Shikimate kinase phosphorylates shikimate in the pathway that supplies bacteria with aromatic amino acids. A version from Bacillota was the target for this 66-residue helical minibinder.

Target sequence: MKNIILIGFMGSGKSTIGRKLSEKYGLKHIDTDWYIEKEQNMKISDIFSKKGEEYFRNLETECIKKLIDRYKDNIVVSVGGGLPVKDVNRKLLHTLGTVVYLKAEVSTLENRLSGDNKRPLLKGGDLHGKIISLMEKRQAIYEQTSDLIVKTDGLQCIDVVKIIKEEIDNENIGN

Starting binder: DPDADFSPEELKKILKYIKEEIAFVAHGDIDREIAFELLVEGLKLSPKQVKRLLKKHFPGMAKYYQ

Predicted starting complex, target first:
Amino acid sequence: MKNIILIGFMGSGKSTIGRKLSEKYGLKHIDTDWYIEKEQNMKISDIFSKKGEEYFRNLETECIKKLIDRYKDNIVVSVGGGLPVKDVNRKLLHTLGTVVYLKAEVSTLENRLSGDNKRPLLKGGDLHGKIISLMEKRQAIYEQTSDLIVKTDGLQCIDVVKIIKEEIDNENIGN
Amino acid sequence: DPDADFSPEELKKILKYIKEEIAFVAHGDIDREIAFELLVEGLKLSPKQVKRLLKKHFPGMAKYYQ
């Protein structure tokens, strides 16, 4: 089975869908953030805290290169939300497999970012506008990167898994 | 010493909050600029206080906020 690459924001279902695809079709599930944490023996927040963002983004690029070398097929990869931002990583993801964007609406993502009222979003404020602009820029990157877009709002995980499998099977058949 | 402004309990909550925002940057949900603004607003601290806490406890992040 061709490798499946899941991209999207945190909370888009990448980990859940990746695990469900793994269980249903016998794929190895790899999460890039978890892979880096295991390899570095450090939490990602600690890597950032001590070594900074550029260092971490380089670890993400090296992670994808290692996966390309090790796995020709039969994996599903849940990709960290920031990983596709770097142009070289987008090219490496396409080398690794079929890129699937799990797309949620901006309002859904904004609600998740607000969480349990830990961060009140300022309506009409400069900061709120910056957050919306960032989400829109990231969604554009994910759309540009993807081979398949699955809109997840209103779908259950089993529906999303089924859609992905059907689209992958159609690609392999040539129609 | 930026820690001296806070009780141990306050400092623990502050450092946890900062670490959570760093994780959101790492996951790509926000960028460093937005994270800094959220730290100032969410902790109700001055930009100077936030920079000093970052410099002491999170040096990999502090280098971006001269």
């Amino acid at each position: 089975m061709k490798n499946i690459i899941l991209i999207g924001f945190m909370g888009s279902g990448k980990s859940t869908i990746g695990r469900k695809l793994s269980e249903k079709y016998g794929l190895k599930h790899i999460d890039t953030d978890w892979y880096i944490e295991k390899e570095q023996n450090m939490k990602i927040s600690d890597i950032f805290s001590k070594k900074g963002e550029e260092y971490f983004r380089n670890l993400e690029t090296e992670c994808i290169k290692k996966l390309i070398d090790r796995y020709k097929d039969n994996i599903v990869v849940s990709v960290g939300g920031g990983l596709p931002v770097k142009d070289v990583n987008r090219k490496l993801l396409h080398t690794l497999g079929t890129v699937v964007y799990l797309k949620a609406e901006v309002s859904t993502l904004e609600n998740r970012l607000s969480g349990d009222n830990k961060r009140p979003l300022l309506k009409g404020g400069d900061l709120h506008g910056k957050i919306i602009s960032l989400m829109e820029k990231r969604q554009a990157i994910y759309e540009q990167t993807s081979d398949l877009i699955v809109k997840t709002d209103g779908l259950q995980c089993i529906d999303v898994v089924k859609i992905i499998k059907e689209e992958i099977d159609n690609e392999n058949i040539g129609n | 010493d930026p820690d001296a402004d806070f009780s141990p309990e306050e400092l623990k909550k502050i450092l946890k909050y900062i670490k959570e925002e760093i994780a959101f940057v790492a996951h790509g949900d926000i960028d460093r600029e937005i994270a800094f603004e959220l730290l100032v607003e969410g902790l109700k601290l001055s930009p100077k206080q936030v920079k000093r806490l970052l410099k002491k406890h999170f040096p990999g992040m502090a280098k971006y906020y001269q």

The site offered nonpolar surfaces around target Phe48, Met10 and Leu127, with charged residues such as Asp33, Arg119 and Lys130 among them. The binder met it mainly through helices 1, 2 and 4 and the loop after helix 1. All structures and changes in binding described here were computed predictions, not measurements.

## Variant 1: I30N

I30N caused a large predicted loss of affinity, and the starting design remained the running best. Binder Ile30, in the loop after helix 1, had rested against target Leu113. With asparagine, the binder could not be placed reliably. A polar amide may suit this greasy spot poorly, though there were no trustworthy new contacts to inspect.

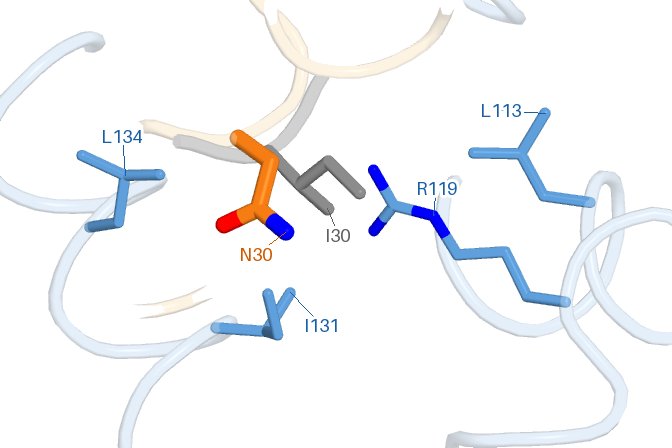
I30N beside target Leu113, Ile131 and Leu134, with the old side chain gray, the new one orange and target residues blue. Each close-up shows one of several predicted models, with close polar atoms joined by dashes; the text counts only contacts that most of the models share.

## Variant 2: E20D and I22N

Predicted affinity was lower with E20D and I22N in helix 1, so neither was kept. Binder position 20 made no consistent target contact in either form. Ile22, however, had lain against target Ser45 and Phe48, while Asn22 only grazed Phe48. Losing nonpolar cover for that ring is the likelier cause, although the substitutions were not tested separately.

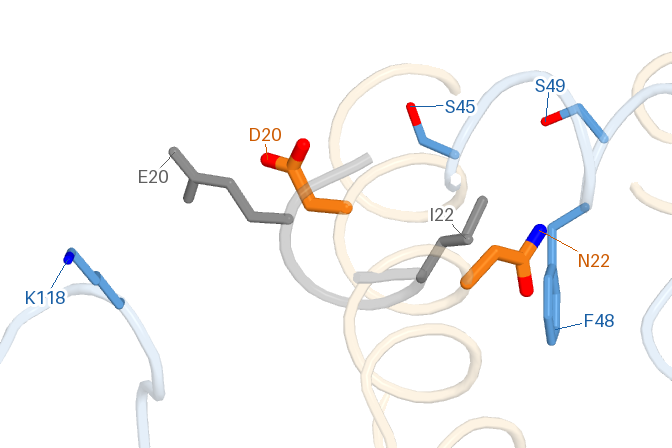
I22N and E20D with target Ser45, Phe48, Ser49 and Lys118.

## Variant 3: D29Q

The loop substitution D29Q gave a predicted gain and became the running best. Binder Asp29 had touched target Met10. Gln29 kept that contact, reached Phe9 and hydrogen-bonded to the Met10 backbone, while binder His27 lost its backbone bond to target Gly81. A longer, uncharged side chain plausibly fitted these nonpolar neighbors better.

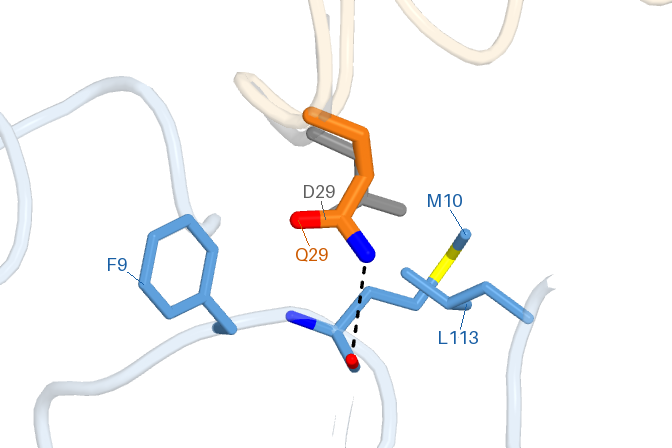
D29Q with target Phe9, Met10 and Leu113.

## Variant 4: G28W, G60N, M61W and Y64K

Combining G28W, G60N, M61W and Y64K made predicted affinity far lower, and the set was dropped. Binder Gly28 and Gly60 had made backbone hydrogen bonds to target Arg138 and Ser49, respectively. In helix 4, Met61 had contacted target Phe48, and Tyr64 had bonded to the backbone of target Glu53 and Glu54. No dependable complex emerged afterward. Larger side chains may have crowded these close approaches, but no single substitution can be blamed.

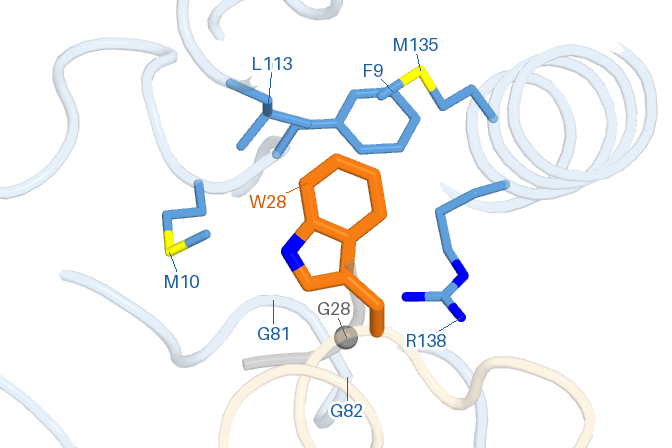
G28W amid target Phe9, Met10, Gly81, Gly82 and Arg138.

## Variant 5: V25Y

V25Y, in helix 1, brought a predicted loss and was set aside. Binder Val25 had leaned on target Phe48 while its backbone hydrogen-bonded to Arg57. Tyrosine retained Phe48 and added a hydrogen bond to target Glu53, but the Arg57 bond disappeared, as did the one between binder His27 and target Gly82. The bulky ring may have nudged the helix end away from its backbone partners.

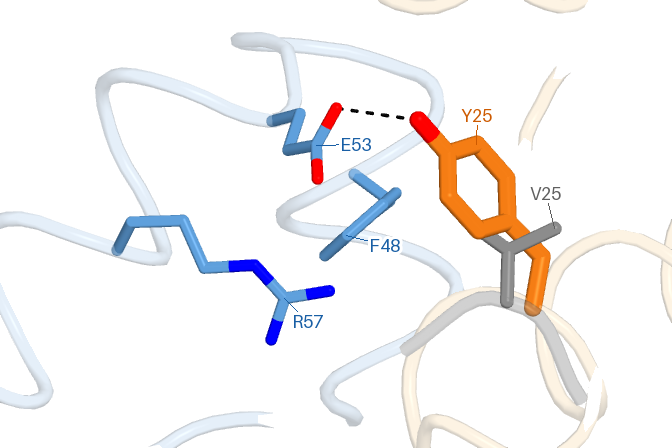
V25Y with target Phe48, Glu53 and Arg57.

## Variant 6: Q29D and E37L

A large predicted loss followed Q29D and E37L, leaving the running best unchanged. Binder Asp29 still bonded to the target Met10 backbone but no longer reached Phe9. In helix 2, Leu37 preserved the contact Glu37 had made with target Leu127, yet gave up its salt bridge to Lys130. Reversing the earlier gain probably hurt, and removing the charge pair may have added to the cost.

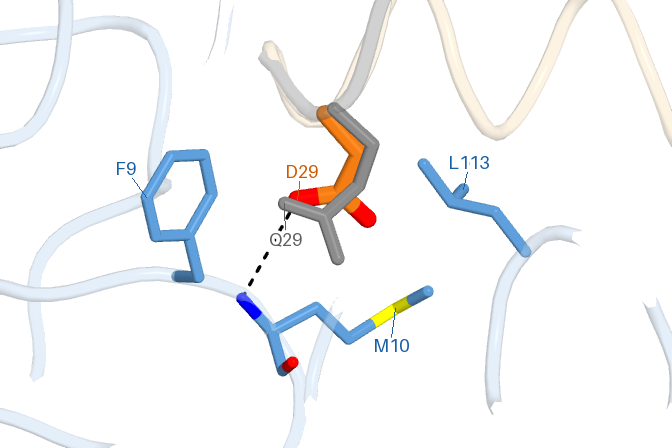
Q29D with target Phe9, Met10 and Leu113.

## Variant 7: E21W and F24N

E21W with F24N left predicted affinity about the same, and this helix 1 pair was not adopted. Binder Glu21 had formed a salt bridge with target Arg119, whereas Trp21 lay against Arg119 and Leu113. Binder Phe24 had covered target Met10 and Arg119, which Asn24 merely brushed. One ring may have compensated for the other, or neither original side chain contributed much.

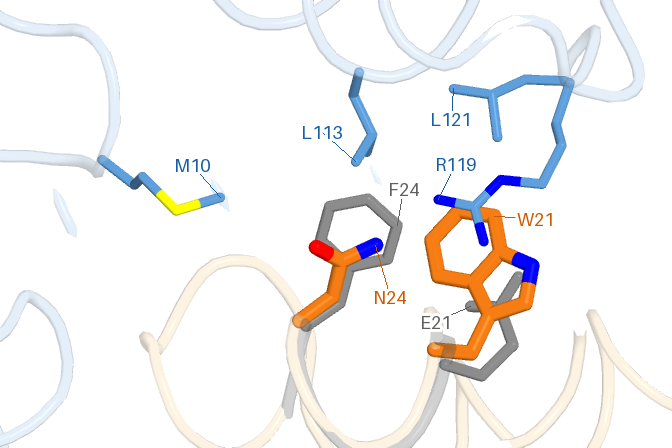
F24N and E21W with target Met10, Leu113, Arg119 and Leu121.

## Variant 8: A26V, Q29V, I30V and E37R

Together, A26V, Q29V, I30V and E37R lowered predicted affinity and were discarded. Binder Val26 added contacts with target Ile44 and Phe56, Val29 traded target Phe9 and the Met10 hydrogen bond for Leu113, and Val30 settled against target Ile131. Binder Arg37 paired with target Asp126 but put a positive charge near Lys130, the former partner of Glu37. That repulsion could have offset the added packing, though its effect was not isolated.

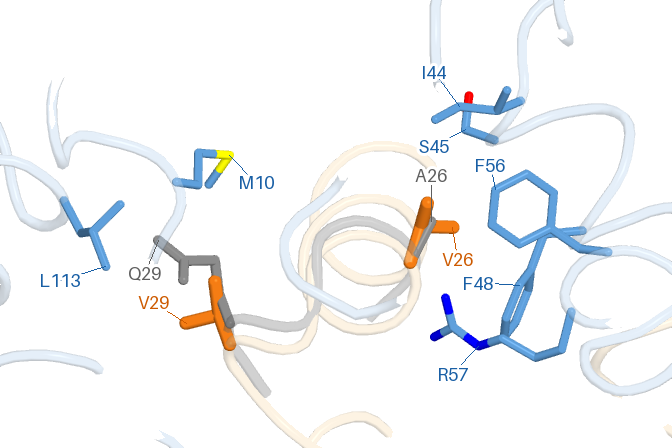
A26V and Q29V with target Met10, Ile44, Phe48, Phe56 and Leu113.

## Variant 9: A23L and H27K

Predicted affinity was higher with A23L and H27K, and both helix 1 substitutions joined D29Q in the running best. Binder Ala23 had hardly reached target Ser45, while the longer Leu23 met the nonpolar Ile44. Binder Lys27 replaced histidine's hydrogen bond to target Asp33 with a salt bridge, keeping the Met10 contact and the backbone bond to Gly82. The extra packing, the charge pair or both could explain the gain.

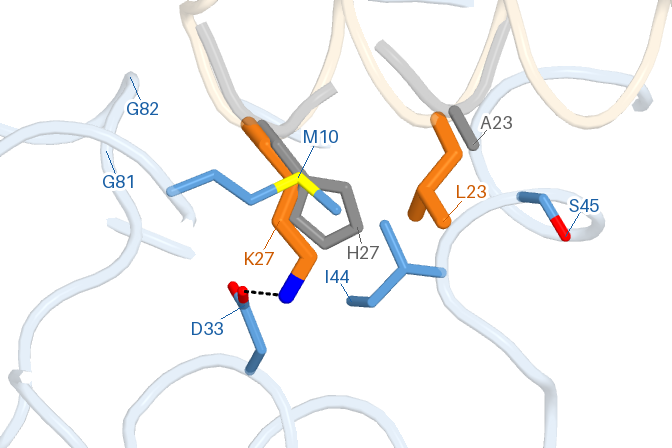
H27K and A23L with target Met10, Asp33, Ile44 and Gly82.

## Variant 10: F24N and E41K

F24N and E41K made little difference to predicted affinity and were not retained. Binder Phe24 had sat against target Met10, Leu113 and Arg119, but Asn24 made only glancing contact. In helix 2, position 41 stayed at the fringe of target Leu127 with either charge. With no new tryptophan to compensate this time, the result suggested that the Phe24 ring was dispensable.

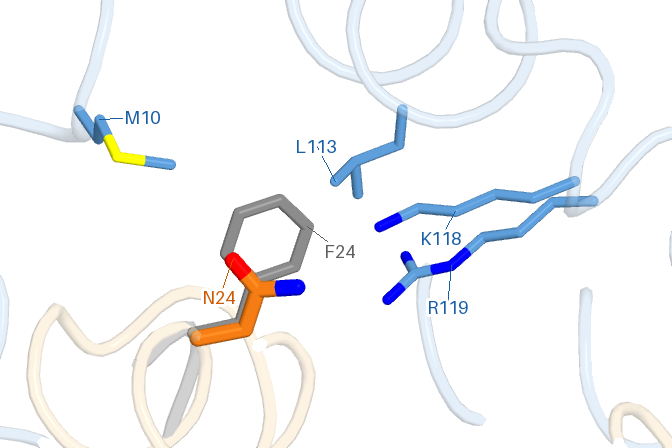
F24N with target Met10, Leu113, Lys118 and Arg119.

## Variant 11: F24A, V25L, E41K and Y64N

The combination of F24A, V25L, E41K and Y64N produced a predicted gain and became the running best. Binder Ala24 gave up most of the ring's contacts. Leu25, unlike the earlier tyrosine, preserved both the contact with target Phe48 and the backbone bond to Arg57. Binder Lys41 now rested on target Leu121, and Asn64 hydrogen-bonded to target Glu53, whose backbone Tyr64 had engaged.

Elsewhere, binder Glu33 gained a salt bridge to target Lys130, while Gln29 lost target Phe9 and its bond to Met10. The benefit may have come from a small resettling of the interface and cannot be assigned to one substitution.

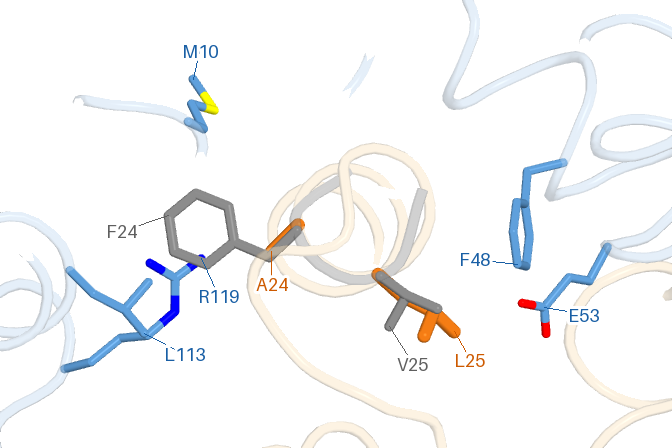
V25L and F24A with target Met10, Phe48, Glu53 and Arg119.

## Variant 12: Q29I

With Q29I, predicted affinity was essentially unchanged, so glutamine stayed. Binder Gln29 had been touching target Met10 and Leu113, and isoleucine kept only Met10. Because glutamine's hydrogen bond was already gone, another uncharged side chain could apparently serve as well.

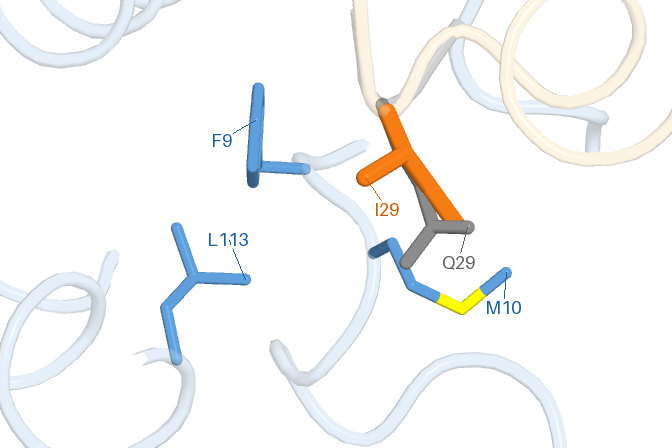
Q29I with target Phe9, Met10 and Leu113.

## Variant 13: K19D and N64H

K19D and N64H led to a predicted loss and were left behind. In helix 1, binder Lys19 had formed a salt bridge with target Asp46. Asp19 hydrogen-bonded to target Ser45 but placed a negative charge beside Asp46. Binder His64 engaged target Glu53 and its backbone much as tyrosine once had. The charge reversal seems the likelier cause, though histidine may have contributed.

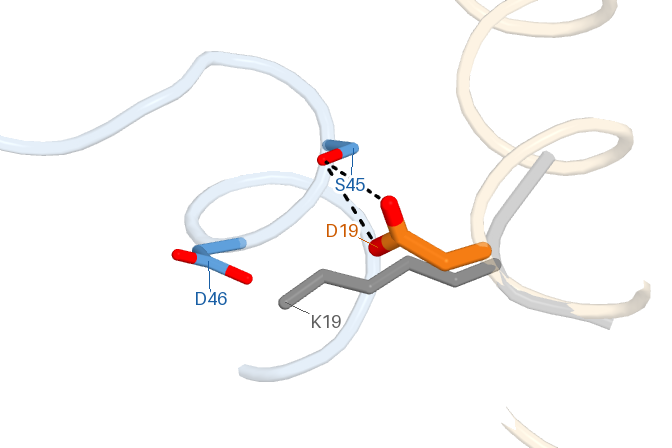
K19D with target Ser45 and Asp46.

## Variant 14: K19L and I34M

Predicted affinity was far lower after K19L and I34M, and the running best stood. Binder Leu19 lost lysine's hold on target Ser45 and Asp46. In helix 2, Ile34 had nestled among target Leu127, Lys130, Ile131 and Leu134, whereas Met34 retained only Leu134. The binder shifted, and its Lys27 lost the salt bridge to target Asp33. Loosening both helices at once may have unseated it.

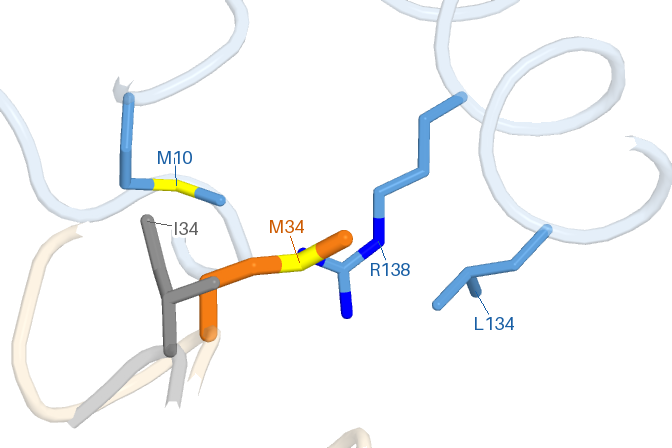
I34M with target Met10, Leu134 and Arg138, the old binder overlaid on the new pose.

## Variant 15: M61F

M61F, in helix 4, held predicted affinity roughly level and was not carried forward. Like methionine, binder Phe61 lay against target Phe48. It added backbone hydrogen bonds to Phe48 and Ser49, while binder Ala26 lost touch with target Phe56. Either nonpolar side chain seemed adequate here.

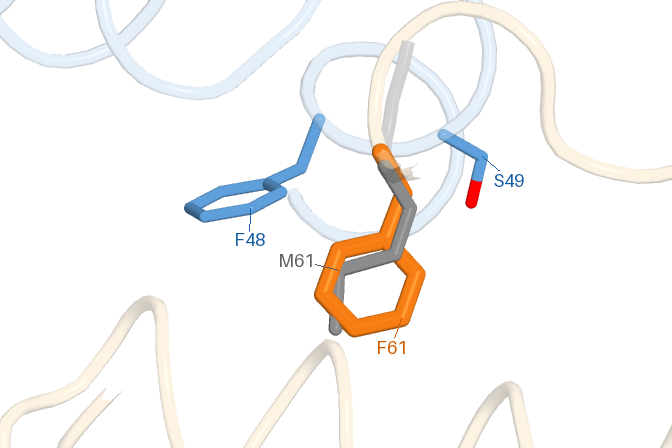
M61F with target Phe48 and Ser49.

## What the predictions favor

The best design was variant 11, carrying A23L, F24A, V25L, H27K, D29Q, E41K and Y64N. Its predicted affinity was far higher than the starting binder's, and its interface was modelled with confidence.

Final binder: DPDADFSPEELKKILKYIKEEILALAKGQIDREIAFELLVKGLKLSPKQVKRLLKKHFPGMAKNYQ

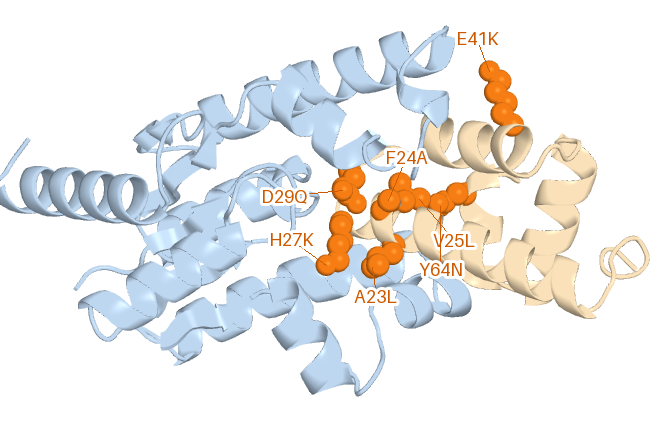
The final complex, with the target pale blue, the binder pale orange and side chains that differ from the start as orange spheres.

The predictions favor nonpolar side chains at binder positions 22, 23, 25, 26 and 61, covering target Ile44, Phe48 and Phe56. On helix 2, they favor Ile34 and Leu38 against the target's leucine-rich surface. Complementary charges accompany this packing: binder Lys19 and Lys27 face target Asp46 and Asp33, and binder Glu33 and Glu37 face target Lys130. Between the helices, the preferred loop has a small Gly28, an uncharged residue at 29 and a nonpolar one at 30, while position 24 needs no ring.

Single substitutions argue against asparagine at binder position 30, aspartate at 29 and tyrosine at 25. Less directly, the combined ones caution against making position 22 polar, replacing Ile34, removing or reversing the charges at 19 and 37, and adding bulk at Gly28 and Gly60, where the binder's backbone meets the target.